Interviewer: How does a nanobody grip a surface where greasy helix side chains lie among arginines, beside a polar loop? That is the problem posed by this antibiotic biosynthesis monooxygenase from Streptosporangiales.

The target sequence, possibly a single domain: MVVITRFTVSLGGEDAFVARAEAAVEAMARRPGFRGSRIGRAADDPQLWTVVTEWEGPGAYRRALSNFDVRVAAVPLLSEARNEPSAFEVVARRDAADEQAGAGGGAPGSGGSAV

The starting nanobody: EVQLVESGGGLVQPGGSLRLSCAASGFTLARYEMSWVRQAPGKGLEWIGRIWLNVFIDYNPSLKSLVTISRDNSKNTLYLQMNSLRAEDTATYYCARTDYYYDDSGNPISALAYWGQGTTVTVSS

Backbone model:
Amino acid sequence: MVVITRFTVSLGGEDAFVARAEAAVEAMARRPGFRGSRIGRAADDPQLWTVVTEWEGPGAYRRALSNFDVRVAAVPLLSEARNEPSAFEVVARRDAADEQAGAGGGAPGSGGSAV
Amino acid sequence: EVQLVESGGGLVQPGGSLRLSCAASGFTLARYEMSWVRQAPGKGLEWIGRIWLNVFIDYNPSLKSLVTISRDNSKNTLYLQMNSLRAEDTATYYCARTDYYYDDSGNPISALAYWGQGTTVTVSS
């Protein structure tokens, strides 16, 4: 599961937003089934920010949201997100390492994996 | 103080549609899991569905095709849209806020801790 939360951040409020987002992610990252996160800003809109988290599944995310530390540190921020669907089931995944390995040129000398 | 006020109930004909509102005060509605629950005359409580952040909207499977839950964060208001209403949908409709409590081991326990007074929907010809 990928959760993509989008925020409108006032100009001049960026440092405060990042601090809040890092605290929220830190609380979530301690929860079972957390897989990773990214905090980003839109390349062409300085007021559009995102917090992206990845989870083993929707159950892991639901249980994380009920945890006391997450409810204190993350839920207030997540409640300020733009009002749009944020939870996505991952139906396909590809990583750059898989592409380079599949290209036949990127595998370091362990050529035993002719996959 | 935490308050929930339901509105939008009334008399409606079979096959009609109705939208109920739940105005929340004393807390930010978007921060909490919110539920719609109904009670038909002489019957027990029936859970309709819940909304949690912008992540999950879950429905009672028997009602899923008839209802839609939505939220307007700028108005701190929860909505229940009901379609194709039948006489069996005659009930008092409540919104409720879920609170979490934690046992000595830190395990979460949830309850519908705050309720509105309800709004009555009557479906009859």

Designer: It has to cover the nonpolar patches while giving buried polar groups a partner. All structures and outcomes here are computed predictions, untested by experiment.

Interviewer: The starting design is the running best until a variant displaces it. What does Y102W do in the binder's CDR3?

Designer: It scores below the start. Binder Y102 hydrogen-bonds to the backbone of target S66 and lies against N67 and F68. Tryptophan is larger and lacks the hydroxyl, which may spoil that fit, but the variant has no reliable pose to inspect.

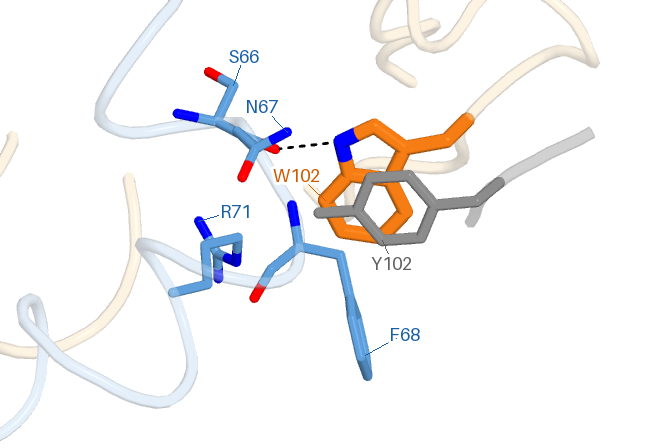
Y102W near target S66, N67, F68 and R71, with the old side chain gray, the new one orange and target residues blue. In every panel, a dashed line is a polar contact in that particular model; a bond that most other predictions lack is treated as absent in the text.

Interviewer: And N54M, in CDR2?

Designer: Computed binding goes down. Methionine keeps the backbone hydrogen bonds to target S86 and adds packing against T5, L78 and S86, so the contacts don't explain the loss.

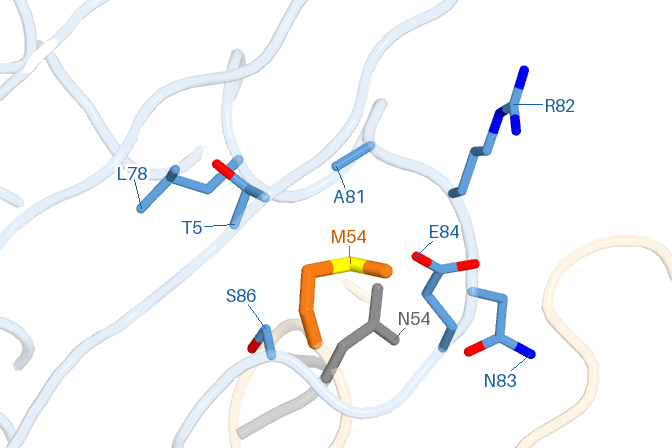
N54M among target T5, L78 and S86.

Interviewer: What about L53D/Y102H?

Designer: The pair is predicted to weaken binding greatly, and its placement is uncertain. Binder L53 sits against target L65, L78 and S79, where burying a carboxylate is probably costly. Histidine may also miss the tyrosine's hydrogen bond, so neither takes sole blame.

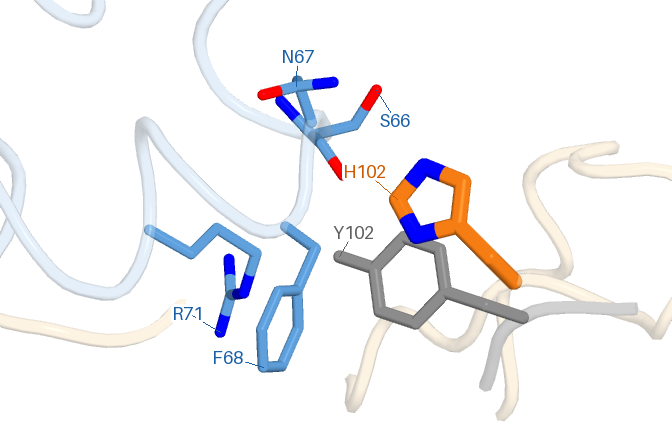
Y102H, laid onto the earlier pose, beside target S66, N67 and F68.

Interviewer: How does Y102I/P108L fare?

Designer: It scores far below the start. Binder Y102 and P108 both touch target S66. Removing the aromatic ring and enlarging the proline may disturb that shared patch, though the new contacts can't be assigned.

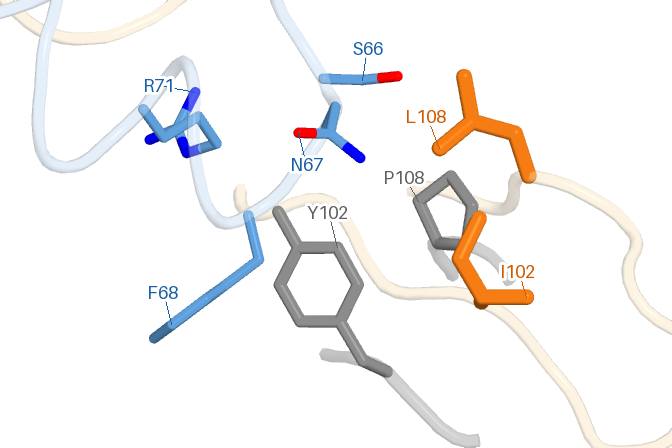
Y102I/P108L, overlaid on the earlier pose, near target S66 and F68.

Interviewer: And D58P/Y102W?

Designer: Computed binding drops, with no dependable pose. Proline removes the salt bridge from binder D58 in CDR2 to target R62. Since Y102W already loses alone, this says little about what that bridge is worth.

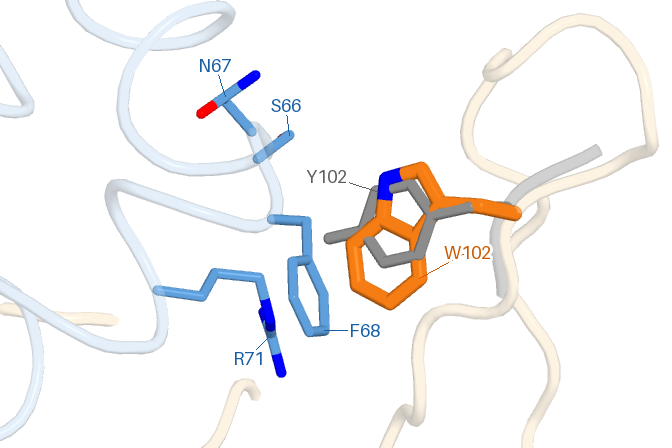
Y102W beside target S66, N67, F68 and R71.

Interviewer: What happens with F56I in CDR2?

Designer: It is predicted to weaken binding. Isoleucine touches target Y61 and R62, as phenylalanine does. A flat ring may cover those aromatic and guanidinium groups better than a branched chain.

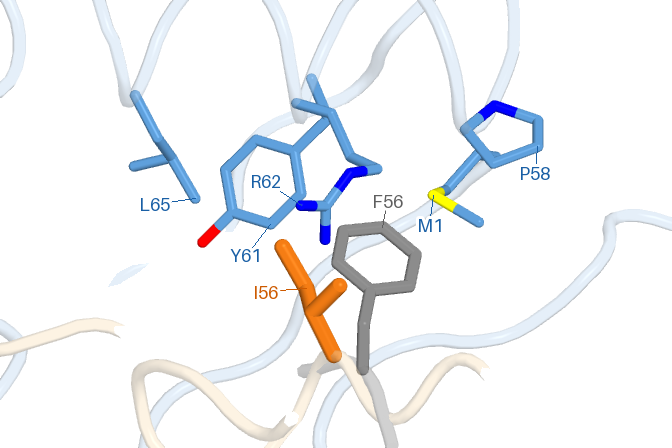
F56I with target M1, P58, Y61 and R62.

Interviewer: And Y102T?

Designer: Computed binding falls steeply, and no clear pose emerges. Threonine has a hydroxyl, but is probably too short to reach the target's S66 backbone or cover F68 as tyrosine does.

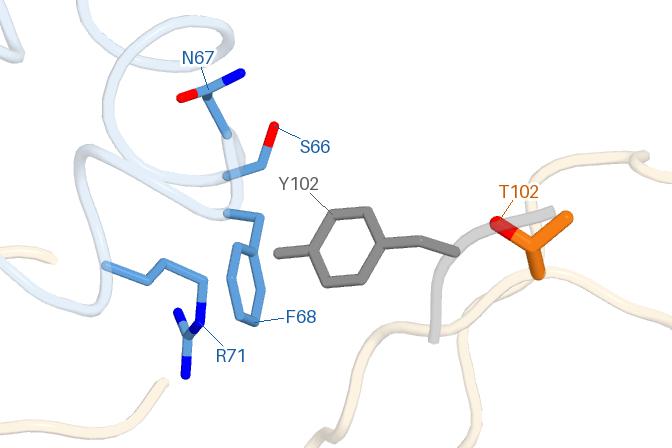
Y102T, placed on the earlier pose, near target S66, N67 and F68.

Interviewer: What about A30Y/V55H, spanning CDR1 and CDR2?

Designer: It scores far below the start. Binder A30 only grazes target S79, while binder V55 brushes target Y61, S86 and A87. Light contact need not mean room for a ring, although crowding is a guess without a trustworthy pose.

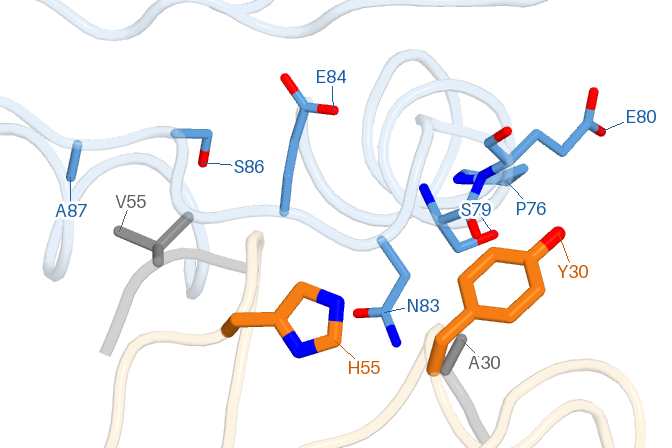
A30Y/V55H, laid onto the earlier pose, near target S79, S86 and A87.

Interviewer: And W52S/Y100E?

Designer: Computed binding goes down sharply, leaving the pose unresolved. Binder W52 rests on target L65, and binder Y100 on target S66 and R71. Glutamate could in principle pair with that arginine, but losing two aromatic surfaces likely outweighs any gain.

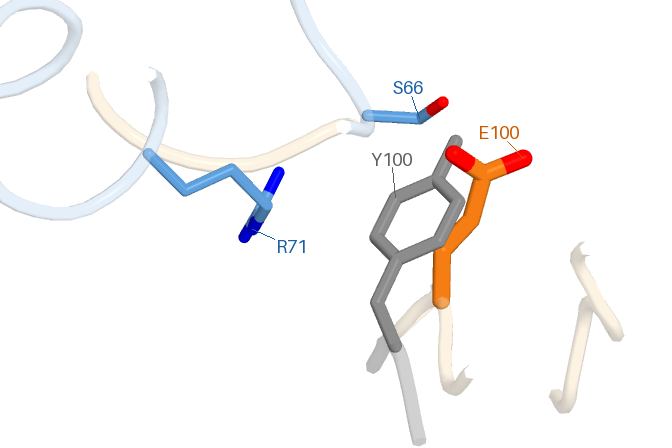
Y100E, overlaid on the earlier pose, with target S66 and R71.

Interviewer: What does R31Q/Y100G do?

Designer: It is predicted to weaken binding greatly. Binder R31, in CDR1, leans on target P76. Glutamine shortens that side chain, while glycine erases the binder's Y100 ring and may loosen CDR3. The pose is uncertain, and either change could be responsible.

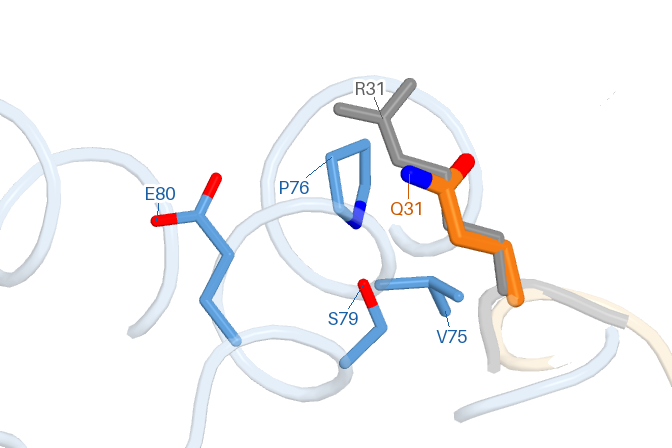
R31Q near target V75, P76, S79 and E80.

Interviewer: And Y102D?

Designer: It scores far below the start, with no settled placement. Aspartate puts a short, charged group where a ring meets target N67 and F68. Tryptophan's milder loss suggests that aromatic surface matters here.

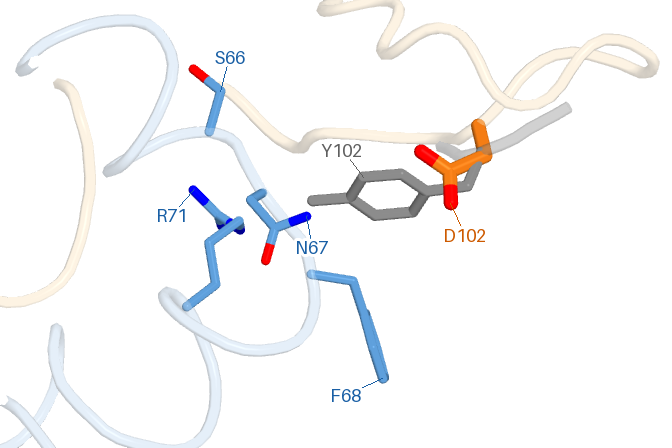
Y102D beside target S66, N67 and F68.

Interviewer: How about L53I in CDR2?

Designer: Computed binding goes up, making this the running best. Isoleucine keeps target L78 and trades L65 and S79 for V75. Elsewhere, binder E33 gains a salt bridge to target R71, binder W52 meets target R62, and binder N54 hydrogen-bonds to target Y61. Branching nearer the backbone may seat the loop differently while keeping it nonpolar.

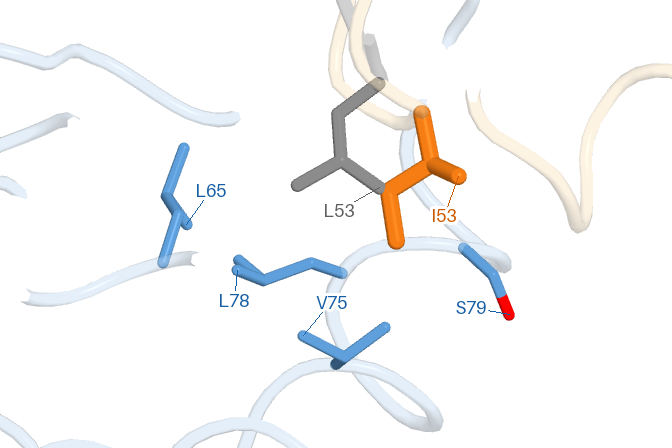
L53I among target L65, V75, L78 and S79.

Interviewer: With L53I carried forward, what does E33Q/W52F do?

Designer: It scores far below the running best and can't be placed reliably. Glutamine removes the charge that pairs with target R71, and phenylalanine offers target R62 and L65 a different ring. Their effects can't be separated.

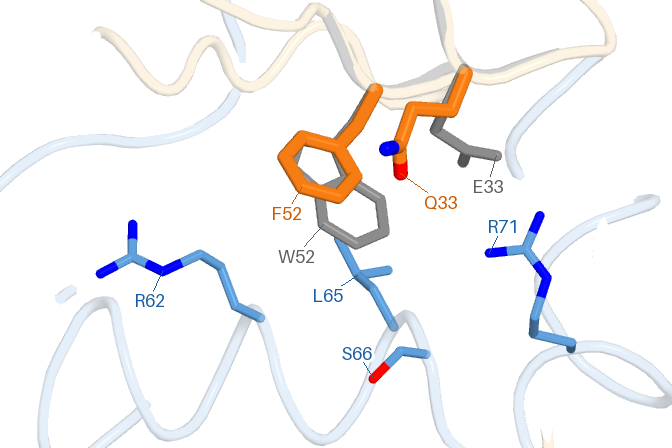
E33Q/W52F, laid onto the earlier pose, near target R62, L65 and R71.

Interviewer: And V55Y/P108Q?

Designer: Computed binding drops a long way. In the running best, binder V55 lies along target N83, E84 and P85 and pairs backbones with S86. Tyrosine may strain that arrangement, or glutamine may suit target S66 less than proline does. The pose is too doubtful to tell.

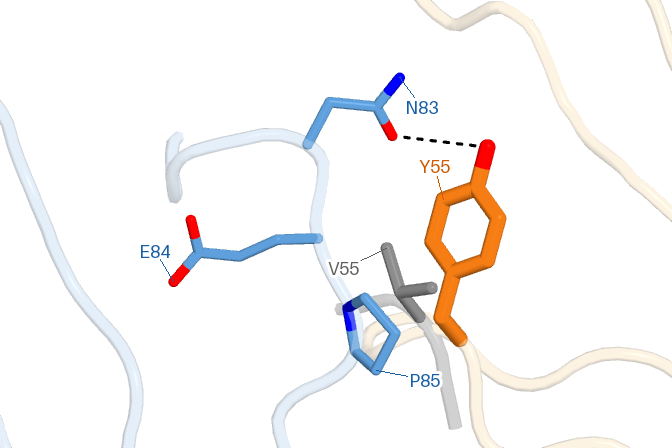
V55Y beside target N83, E84 and P85.

Interviewer: What about N54V/Y101F?

Designer: It is predicted to strengthen binding, and both substitutions join the running best. Binder V54 exchanges asparagine's hydrogen bonds for packing against target T5, Y61, L78 and S86, while binder V55 gains a backbone hydrogen bond to S86. Binder position 101 has no steady contact before or after, so valine is the likelier cause, though it isn't isolated. Given methionine's loss, compact shape may matter more than greasiness alone.

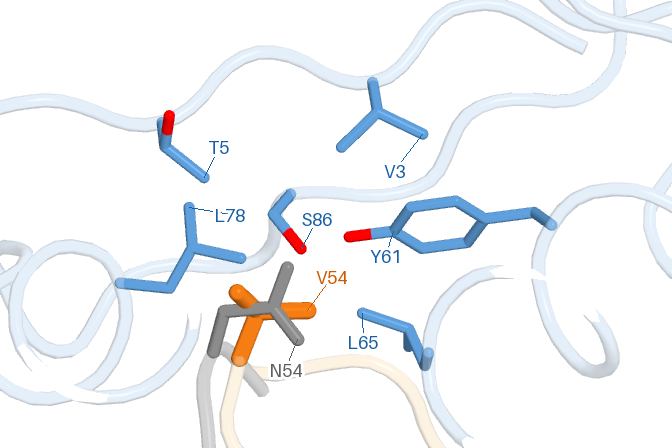
N54V among target T5, Y61, L78 and S86.

Interviewer: And E33I/V55Y?

Designer: It scores far below the running best. Isoleucine loses the salt bridge to target R71. Tyrosine keeps the loop packing and backbone pairing, but drops the additional bond to target S86. Binder V54, F56 and Y100 also lose target S86, M1 and R71, respectively. New contacts, from the binder's framework R71 to target N83 and from binder Y102 to target S66, apparently don't compensate.

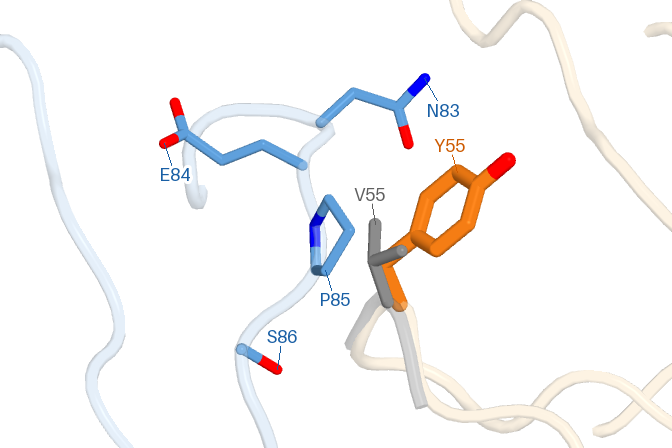
V55Y along target N83, E84, P85 and S86.

Interviewer: How does W52L/P108V do?

Designer: Computed binding rises, and the pair is carried forward. Leucine keeps target R62 and L65 and adds Y61, while valine touches target S66 as proline does. Binder E33 gains a salt bridge to target R62, binder R50 lies against that arginine despite their like charges, and binder I53 reaches target S79. In exchange, binder V54 leaves target L78, binder F56 leaves R62, and binder V55 loses its additional bond to S86. The smaller leucine may let the surfaces settle together, but either substitution could contribute.

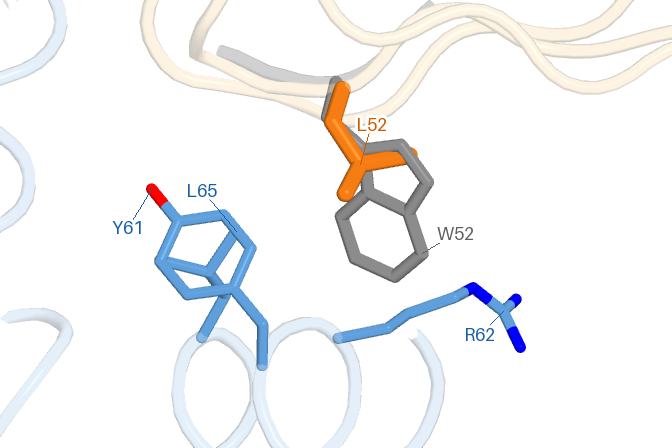
W52L with target Y61, R62 and L65.

Interviewer: And F56L/V108L?

Designer: It is predicted to weaken binding greatly, with no credible pose. Binder F56 now spans target M1, P58, Y61 and A87, which leucine may cover poorly. Leucine at binder position 108 could also be too bulky beside target S66, though it never appears alone.

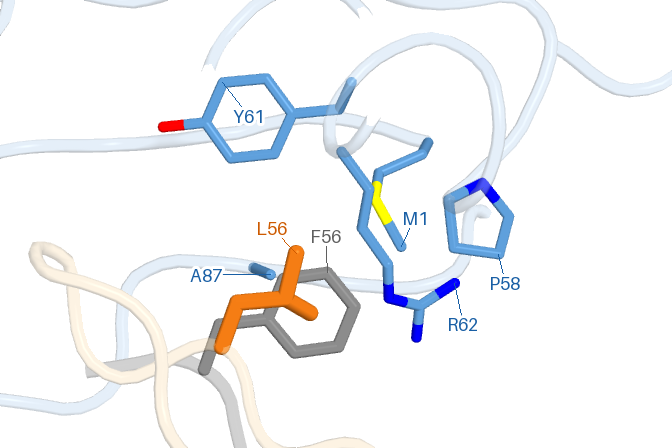
F56L near target M1, P58, Y61 and A87.

Interviewer: Which design comes out best overall?

Designer: The one carrying W52L/L53I/N54V/Y101F/P108V, which scores far above the start and has a confidently predicted interface.

Its sequence: EVQLVESGGGLVQPGGSLRLSCAASGFTLARYEMSWVRQAPGKGLEWIGRILIVVFIDYNPSLKSLVTISRDNSKNTLYLQMNSLRAEDTATYYCARTDYFYDDSGNVISALAYWGQGTTVTVSS

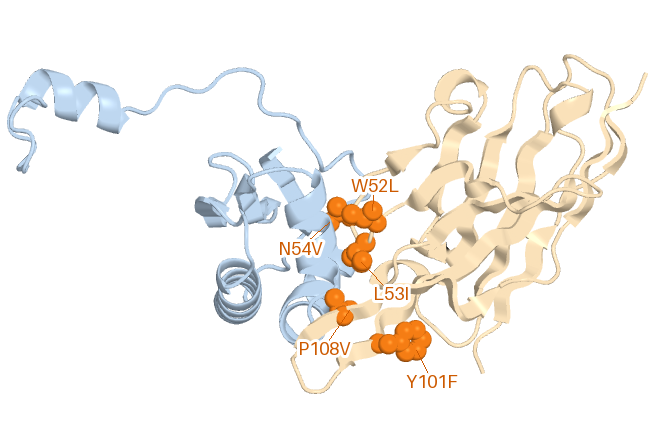
The whole final complex, with the target pale blue, the binder pale orange and side chains that differ from the start as orange spheres.

Interviewer: So what does this target want from a binder?

Designer: The predictions favor a CDR2 of compact nonpolar side chains followed by a ring. Binder L52, I53 and V54 cover the target's helical face around Y61, L65, V75 and L78. Binder V55 pairs backbones with target S86, and binder F56 spreads over target M1, P58 and Y61.

In CDR3 they favor Y102, with its hydrogen bond to the target's S66 backbone and its ring against F68. With evidence only from paired changes, they also favor binder Y100 against target R71, a modest side chain at binder 108, and an acidic binder E33 within reach of the target's arginines.

They argue most directly against replacing binder Y102, putting methionine at 54 or trading the ring at 56 for isoleucine. More tentatively, they disfavor charge at 53 and bulky rings at 30 and 55.